Scientist: The target is a DUF4258 domain-containing protein, with this sequence: MPRLTKHSITRLEQRCGVSKKNAPTVAKRAFKRGITHAETHGNLHRFLDTLYLSQKKGTNMRIYGNAVYVFKEDVLITVINIPKNLMEDVKELKKMKGIS

The starting antibody Fv, numbered sequentially along its heavy chain (HC) and light chain (LC), is: VH: EVQLVESGGGLVQPGGSLRLSCAASGFISKNDHAHWVRQAPGKGLEWVARIRLRTGSTNYADSVKGRFTISADTSKNTAYLQMNSLRAEDTAVYYCARDNYSKYYDQIAYWGQGTLVTVSS VL: DIQMTQSPSSLSASVGDRVTITCRASQDIFGAVAWYQQKPGKAPKLLIYSAKSLQSGVPSRFSGSGSGTDFTLTISSLQPEDFATYYCQQDWSNKYTFGQGTKVEIK

Predicted starting complex, target first:
């Protein structure tokens, strides 16, 4: 059950349009069902590598919806928009892994 | 060892059409992309088109969009470039190219030797 | 579209020289840069991918560096077979672009 910070709740609203009321449910789904860094390929993987290097060590990332959810252990730290040029890659990866 | 052989180049009049083929042999991954890259005489390299072999999704350079069509027949390990409404500025050596697919990255590693297309009246 | 600006356009060098070629992207491309060598009448040959990774079978005198928008190909000790034209190329966007090339000539 992921926990949320005040900062990550704000980022979910600003960047993903997720209300404060719905934020815990969305974070839980991202943690459980999101695509991991190791599951990515190509430019999507390069983008996540860059984000990982810019974050504190020990973070793990999930792609869910149109965003990268950045966790440390079970705490959602922040949410980062995926560049639009990568969204076809996200869709293709979901199909390859059987995730709708 | 992946080997790529282009064919179908030649002399054609402006407004004409040509179909280029690129036959691949050796290991082929369904996750590969096929590319066409051209080089006008004495000029640099220009990427033309890509097709994702898994999905059939295509992308084109603006200079050829609407006139050229990339396609593939994976059962024959062959990619194609249909070139319509040819112009003098399309004169070039056309290379086909393929990715070297790996776990996390791909990169254009395999190239044919090219086929010359000359568009002249 | 992402422009790739190579510098210099040409250079003259001697065997044994250290050669540096630079490429600047018009935006951040997250290391999605490849470097190619091309000799007259031949297809391009991949040297470096993902900015810094050496392609299999390429001599270790070739190296790539850079991040963000600025990337460099280095040949640590130029050999006779290295006289060629070099291209950078971005594959970040769905419309790939090449730099204009750098011709490395014998001094």
């Amino acid at each position: 059950m992921p926990r949320l910070t005040k900062h990550s709740i704000t980022r979910l609203e600003q960047r993903c349009g997720v209300s404060k009321k719905n934020a815990p449910t969305v974070a839980k789904r991202a943690f459980k069902r999101g695509i991991t860094h190791a599951e990515t390929h190509g430019n999507l993987h390069r983008f996540l590598d860059t984000l990982y290097l810019s974050q504190k060590k020990g973070t793990n990332m999930r792609i869910y919806g149109n965003a990268v959810y950045v966790f440390k252990e079970d705490v959602l730290i922040t949410v980062i928009n995926i560049p639009k040029n990568l969204m076809e890659d996200v869709k293709e990866l979901k199909k390859m892994k059987g995730i709708s | 060892e992946v080997q790529l052989v282009e064919s179908g180049g030649g002399l054609v009049q402006p407004g004409g059409s040509l179909r280029l083929s690129c036959a691949a042999s050796g290991f082929i991954s369904k996750n590969d992309h096929a590319h066409w890259v051209r080089q006008a005489p004495g000029k640099g390299l220009e990427w033309v088109a890509r097709i994702r072999l898994r999905t059939g999704s295509t992308n084109y350079a603006d200079s050829v969009k609407g006139r050229f069509t990339i396609s593939a027949d994976t059962s024959k390990n062959t990619a194609y470039l249909q070139m319509n409404s040819l112009r003098a500025e399309d004169t070039a050596v056309y290379y086909c190219a393929r990715d070297n697919y790996s776990k996390y990255y791909d990169q254009i590693a395999y190239w044919g030797q090219g086929t010359l297309v000359t568009v002249s009246s | 579209d992402i422009q790739m600006t190579q510098s210099p356009s040409s250079l003259s060098a001697s065997v044994g020289d250290r050669v540096t070629i630079t490429c600047r992207a018009s935006q951040d491309i997250f290391g999605a840069v490849a470097w190619y060598q091309q000799k007259p009448g031949k297809a391009p040959k991949l040297l470096i991918y993902s900015a810094k990774s050496l392609q299999s079978g390429v001599p270790s005198r070739f190296s790539g560096s850079g991040s963000g928008t600025d990337f460099t190909l280095t040949i640590s000790s130029l050999q006779p077979e290295d006289f060629a034209t070099y291209y950078c190329q971005q594959d970040w966007s769905n419309k790939y672009t090449f730099g204009q090339g750098t011709k490395v000539e014998i001094k």

Colleague: All structures and binding effects here are computed, not measured.

Scientist: Suppose LC W92F, in CDR-L3, is present. Does the antibody become a poorer binder?

Colleague: Yes, it is predicted to be far poorer. LC Trp92 lies against the target's Asn43, Phe47, Pro83, Asn85 and Leu86, with backbone hydrogen bonds to Asn43 and Asn85. With phenylalanine, no reliable bound structure emerges. The smaller ring may cover too little of that surface.

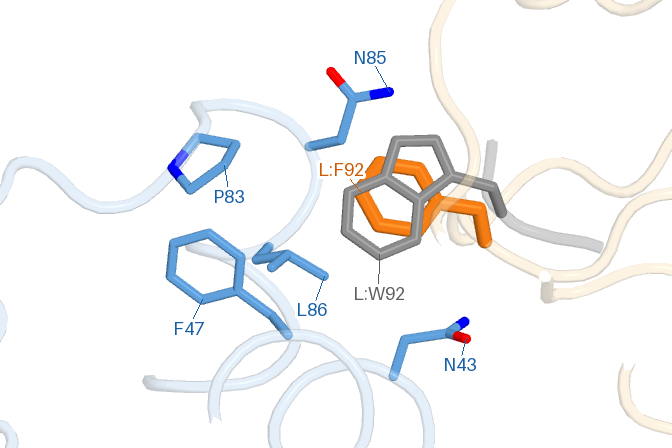
LC W92F beside target Asn43, Phe47, Pro83, Asn85 and Leu86, with the old side chain gray, the new one orange and target residues blue. Throughout, dashed lines are the polar contacts of just the one model drawn; a bond that most other predictions lack is treated as absent in the text.

Scientist: Does the LC W92E variant bind more tightly than the working design?

Colleague: No, much less tightly in the prediction, and again its placement is uncertain. Glutamate removes the ring and would bring a charge toward the target's nonpolar Phe47 and Leu86, probably a poor match.

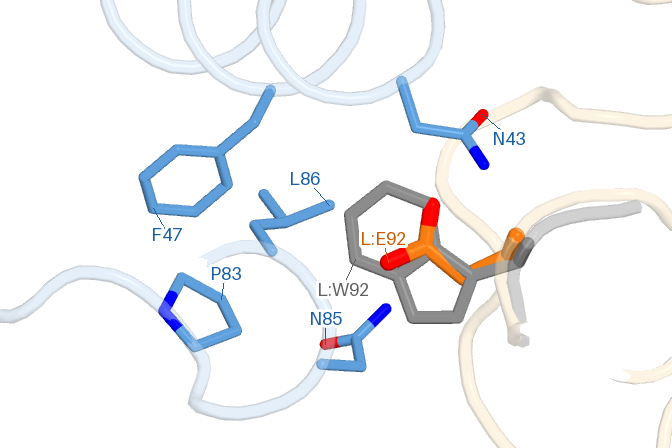
LC W92E, laid onto the earlier design's pose, with target Asn43, Phe47, Pro83, Asn85 and Leu86.

Scientist: Is the antibody a worse binder after LC S50Y, in CDR-L2?

Colleague: Yes, its predicted binding is far worse. LC Ser50 hydrogen-bonds to the target's Arg46, while the tyrosine variant has no dependable pose. Tyrosine keeps a hydroxyl but carries it much farther out, so I suspect the ring crowds a spot suited to a short side chain.

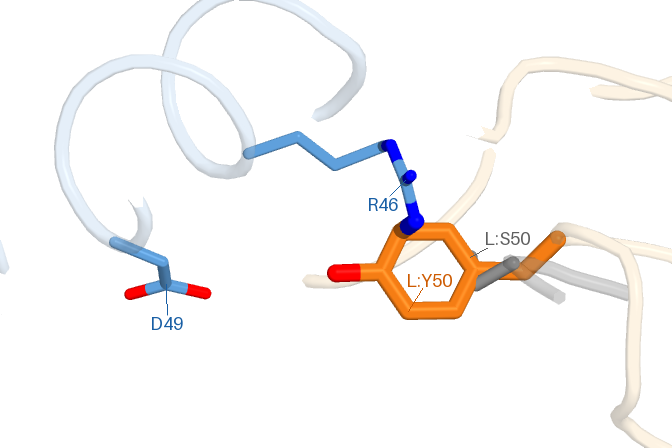
LC S50Y near target Arg46 and Asp49.

Scientist: Is the version with LC F30W, in CDR-L1, better than the working design?

Colleague: No, it is expected to be a poorer binder. Tryptophan rests on the target's Phe47 and Thr50 just as phenylalanine does, so the larger ring finds no new partner. Hydrogen bonds even appear elsewhere, from HC Thr55 to target Glu92 and LC Asn94 to target Glu88, which leaves the decline unexplained.

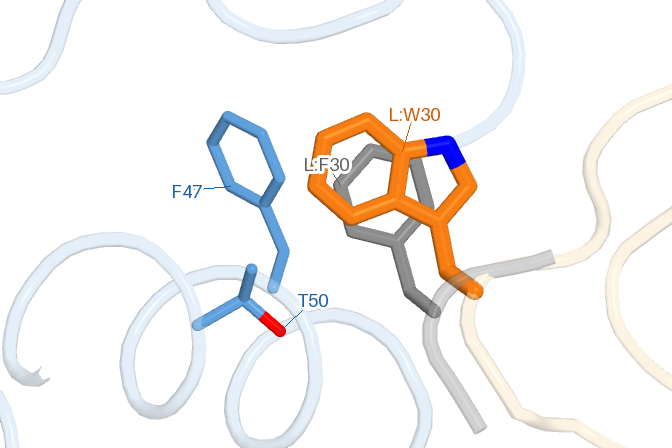
LC F30W with target Phe47 and Thr50.

Scientist: Gain, loss or no change from HC R52G, in CDR-H2?

Colleague: A large predicted loss. HC Arg52 leans on the target's Glu88 and forms salt bridges with Asp89 and Glu92, a positive charge meeting an acidic stretch of helix. Glycine only grazes Glu92. HC Ser57 also loses its hydrogen bond to target Glu88, and HC Tyr101 and Ser102 leave target His41, so the arginine may steady its surroundings too.

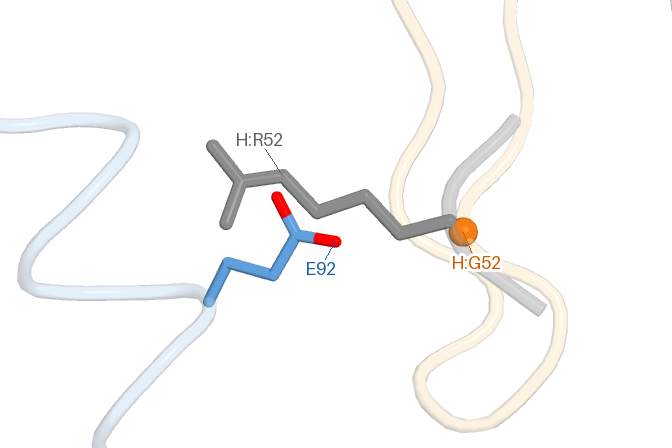
HC R52G with target Glu92, the old binder laid onto the new pose.

Scientist: If the antibody carries HC K103I, in CDR-H3, is it a poorer binder?

Colleague: Yes, poorer by prediction. Lysine and isoleucine make the same backbone hydrogen bond to the target's His41, so the contacts don't account for it. Perhaps a branched, nonpolar residue suits the loop less well.

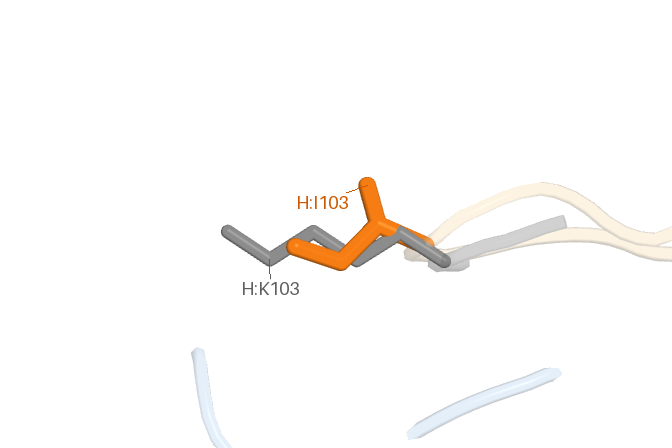
HC K103I, with no target residue close enough to be drawn.

Scientist: Does HC R52L give tighter binding than the working design?

Colleague: No, the modelled binding is weaker. Leucine hardly reaches the target's Glu92 and cannot form the salt bridges, and HC Ser57 again lets go of target Glu88. Nonpolar bulk seems an inadequate substitute for arginine's charge and reach.

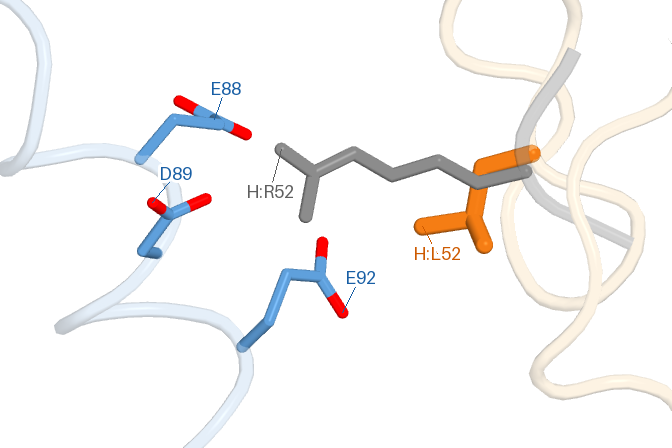
HC R52L facing target Glu88, Asp89 and Glu92.

Scientist: Is binding worse after HC Y104K, in CDR-H3?

Colleague: No, it is predicted to be better, and this variant becomes the working design. Lysine gives up tyrosine's contact with the target's Ala38 but keeps the packing on His45 and the backbone hydrogen bond with Gly42. HC Tyr101 and Lys103 lose touch with target His41, while HC His33 gains packing and a hydrogen bond with target Glu92, and HC Arg52 settles against target Asp89. The benefit may come from this closer fit along the acidic helix, since the lysine itself forms no salt bridge.

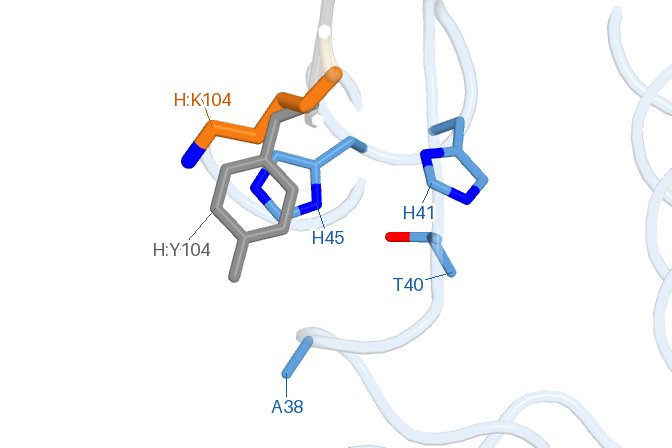
HC Y104K with target Ala38, Thr40, His41 and His45.

Scientist: Does HC R54I, in CDR-H2, improve on this new working design?

Colleague: No, it is computed to be a much poorer binder. HC Arg54 stretches across the target's Glu92, Lys95 and Met96, whereas isoleucine touches only Met96. The antibody shifts, and although some new contacts form, HC His33 leaves target Glu92 and HC Arg52 leaves target Glu88. A short, branched side chain probably cannot span this part of the helix.

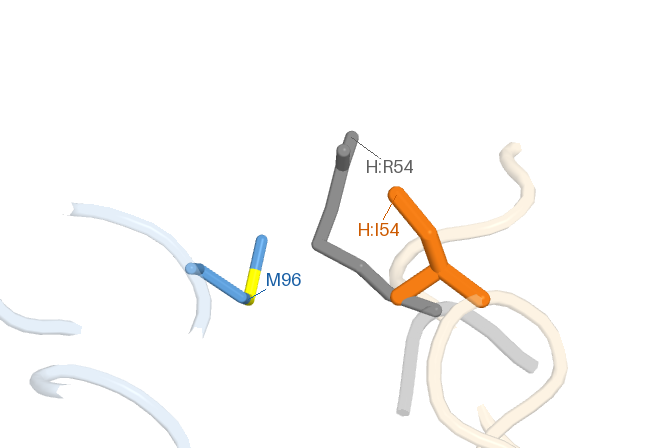
HC R54I with target Met96, the old binder laid onto the new pose.

Scientist: Gain, loss or no change from LC F30L?

Colleague: Essentially no predicted change, so phenylalanine stays. In the working design it touches the target's Thr50, and leucine lies against Arg46 and Phe47 instead. Elsewhere, hydrogen bonding to target Glu92 passes from HC His33 to HC Thr55 and Ser57. Given the tryptophan result, a medium-sized nonpolar residue seems sufficient here.

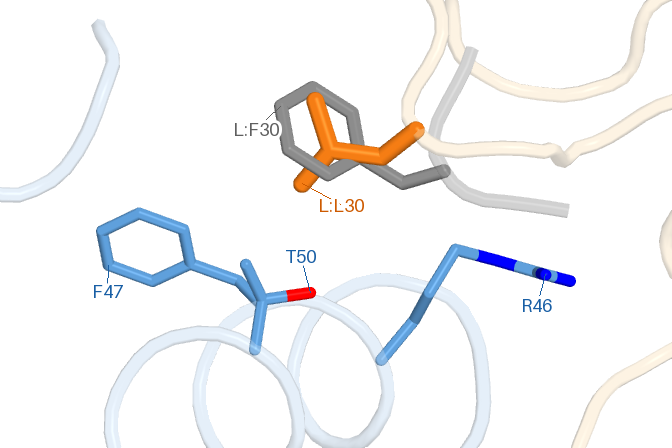
LC F30L with target Arg46, Phe47 and Thr50.

Scientist: Suppose we have LC W92T. Would the antibody be a poorer binder?

Colleague: Yes, far poorer in the prediction, with no trustworthy pose. Threonine is probably too small to replace tryptophan's packing on the target's Asn43, Phe47, Asn85 and Leu86. Aromatic, acidic and small polar replacements all fare badly, which points to the broad indole ring itself.

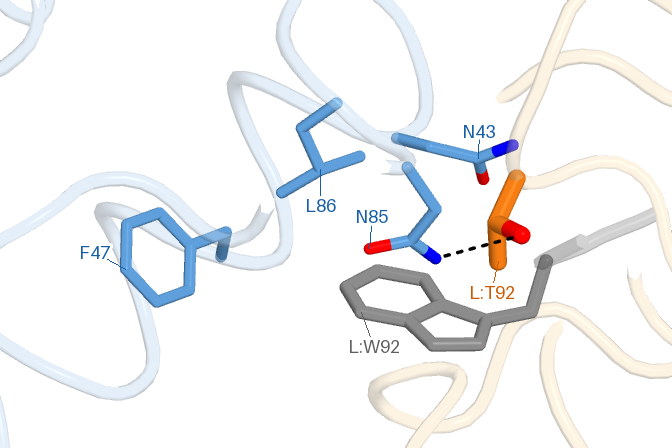
LC W92T with target Asn43, Phe47, Asn85 and Leu86.

Scientist: Does the variant with HC T55R, in CDR-H2, bind more tightly?

Colleague: No, it is predicted to bind much less tightly. HC Thr55 sits against the target's Glu92. Arginine adds a salt bridge there, but also brings its positive charge close to the target's Lys95. HC His33 loses its hold on Glu92, and HC Arg52 no longer packs against target Asp89. Repulsion and disturbed neighbours plausibly outweigh the new bridge.

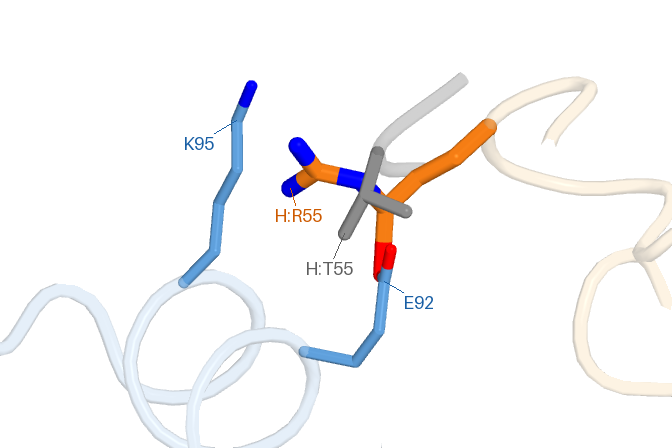
HC T55R with target Glu92 and Lys95.

Scientist: Is the antibody worse after HC Q107W, in CDR-H3?

Colleague: Yes, the computed binding is far worse. Glutamine only brushes the target's Arg46, and tryptophan finds no lasting contact with the target. LC Phe30 and Trp92 gain a little packing, but HC Asn31 leaves target Met96 and HC His33 leaves target Glu92. The effect looks indirect, perhaps because the bulky ring reshapes the loop.

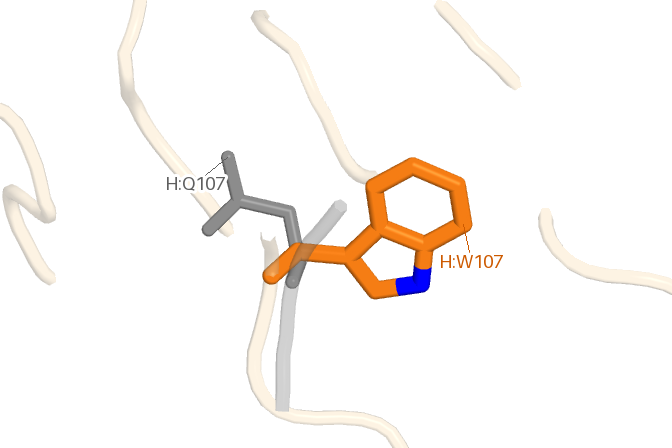
HC Q107W, the old binder laid onto the new pose, with no target residue close enough to be drawn.

Scientist: Is the version with HC K30V, in CDR-H1, the better binder?

Colleague: No, the two are predicted to be on par, and lysine stays. Either residue only skims the target's Glu92, and nothing else changes at the interface. The lysine's charge apparently contributes little from this peripheral position.

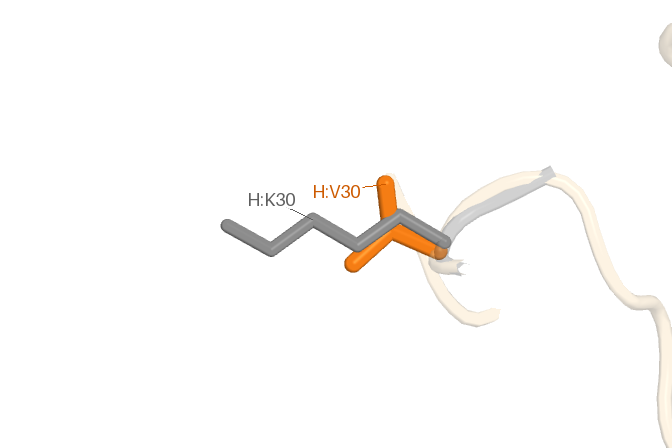
HC K30V, with no target residue close enough to be drawn.

Scientist: Gain, loss or no change from LC D91Y, in CDR-L3?

Colleague: A predicted gain, and the edit joins HC Y104K in the working design. LC Asp91 has a salt bridge with the target's Arg46 in the starting antibody, but just before this edit it has only a backbone hydrogen bond to Asn43. Tyrosine keeps that bond, and both packs against Arg46 and hydrogen-bonds to it. Aromatic rings pair well with arginine's flat, charged end, which may explain the gain.

CDR-H3 also rearranges: HC Tyr101 and Lys104 meet target His41, HC Asp106 meets target Gly42, and Lys104 releases target Gly42 and His45. In CDR-H2, HC Arg54 comes off target Met96.

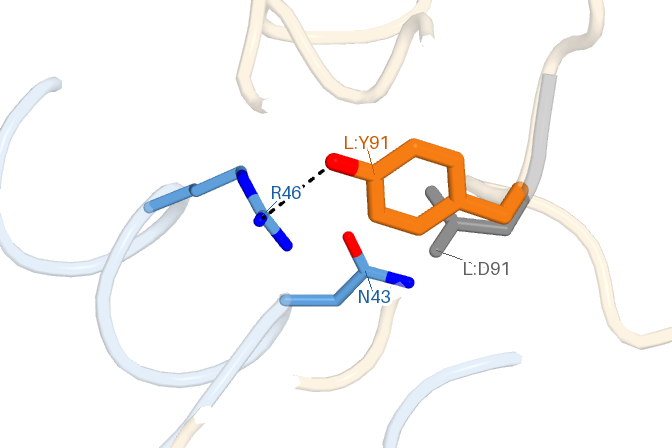
LC D91Y with target Asn43 and Arg46.

Scientist: With HC R54F added, would this working design become a poorer binder?

Colleague: No, it is expected to be about as good, and arginine stays. HC Arg54 now touches only the target's Lys95. Phenylalanine keeps that contact, adds a backbone hydrogen bond to it and reaches Met96, though HC Arg52 loses its packing on target Asp89. Together with the isoleucine result on an earlier design, this suggests that reach matters more than charge here.

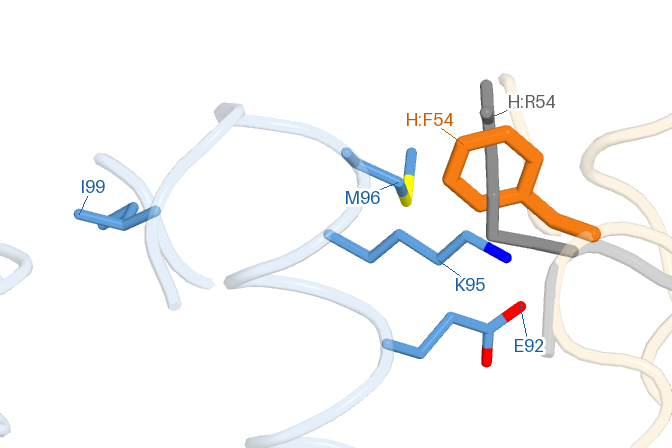
HC R54F with target Glu92, Lys95, Met96 and Ile99.

Scientist: Does the variant with HC S57L, in CDR-H2, bind more tightly?

Colleague: No, far less tightly, as modelled. Serine hydrogen-bonds to the target's Glu88, while leucine can only press against it, probably leaving the carboxylate short of a polar partner. HC Asp106 gains a hydrogen bond to target Asn43, but HC His33 and Asn31 lose target Glu92 and Met96, respectively.

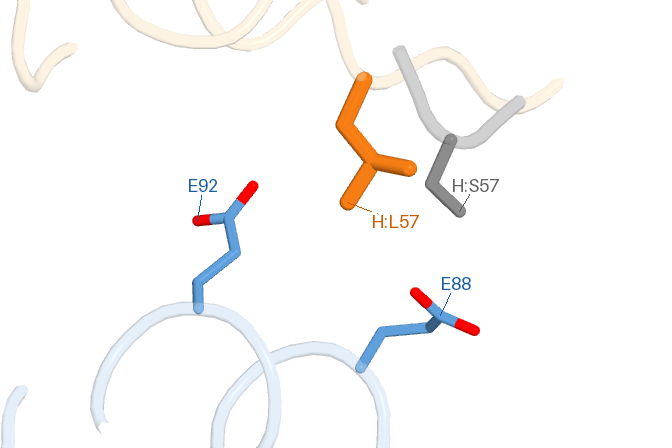
HC S57L with target Glu88 and Glu92.

Scientist: Is binding worse after HC R52S?

Colleague: Yes, it is predicted to be far worse. Serine manages a hydrogen bond to the target's Glu92, but arginine's salt bridges and its packing along Glu88, Asp89 and Glu92 vanish. Across the interface, LC Tyr91 loses target Arg46 and LC Asn94 loses the backbone of target Asn85. Like glycine and leucine, serine lacks the long, positive side chain this site appears to need.

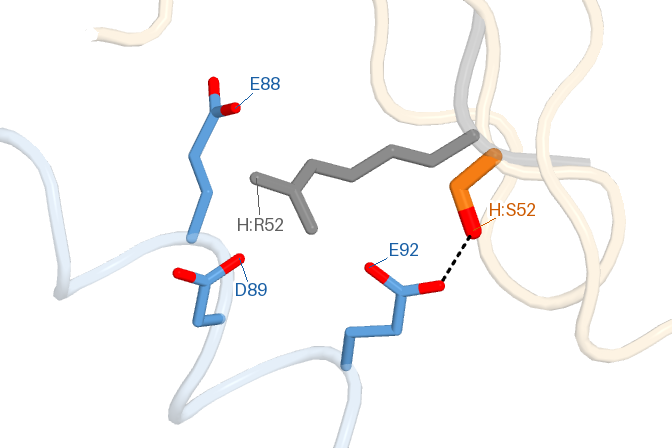
HC R52S with target Glu88, Asp89 and Glu92.

Scientist: Which design is best overall?

Colleague: The one carrying HC Y104K and LC D91Y. It is predicted to bind far better than the starting antibody, with a confidently modelled interface. Its sequence is: VH: EVQLVESGGGLVQPGGSLRLSCAASGFISKNDHAHWVRQAPGKGLEWVARIRLRTGSTNYADSVKGRFTISADTSKNTAYLQMNSLRAEDTAVYYCARDNYSKKYDQIAYWGQGTLVTVSS VL: DIQMTQSPSSLSASVGDRVTITCRASQDIFGAVAWYQQKPGKAPKLLIYSAKSLQSGVPSRFSGSGSGTDFTLTISSLQPEDFATYYCQQYWSNKYTFGQGTKVEIK

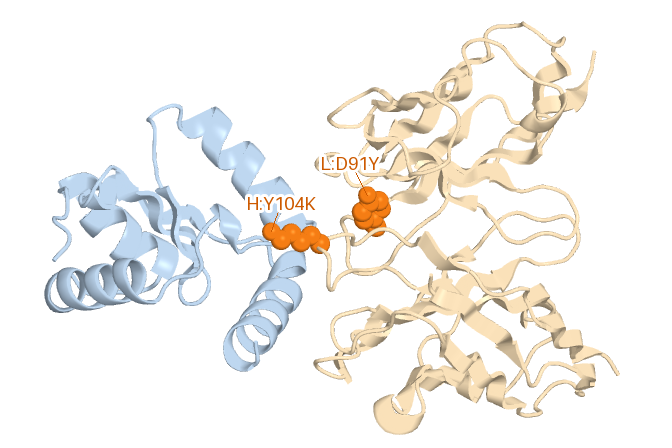
The whole final complex, with the target pale blue, the binder pale orange and side chains that differ from the start as orange spheres.

Scientist: So what does this target want from a binder?

Colleague: The predictions favor a hold on two regions. Along the target's acidic Glu88, Asp89 and Glu92, they favor arginine at HC 52 for salt bridges, supported by HC His33 and a small hydrogen-bonding residue at HC 57. HC 55 does better with compact threonine, and HC 54 with a side chain that reaches target Lys95, such as arginine or phenylalanine.

Around the target's Asn43 and Arg46, they favor tryptophan at LC 92, extending to target Asn85 and Leu86, with tyrosine at LC 91 and a small serine at LC 50. HC Asp106 supplies a salt bridge to Arg46 in the final model, although no variant tests it. Lysine is preferred to tyrosine at HC 104, beside target His41. LC 30 accepts phenylalanine or leucine, and HC 30 accepts lysine or valine.

They argue against replacing HC Arg52 or LC Trp92, putting large rings at LC 50 or HC 107, or enlarging LC 30 to tryptophan. They also disfavor isoleucine at HC 54 or 103, leucine against target Glu88, and extra positive charge at HC 55, next to target Lys95.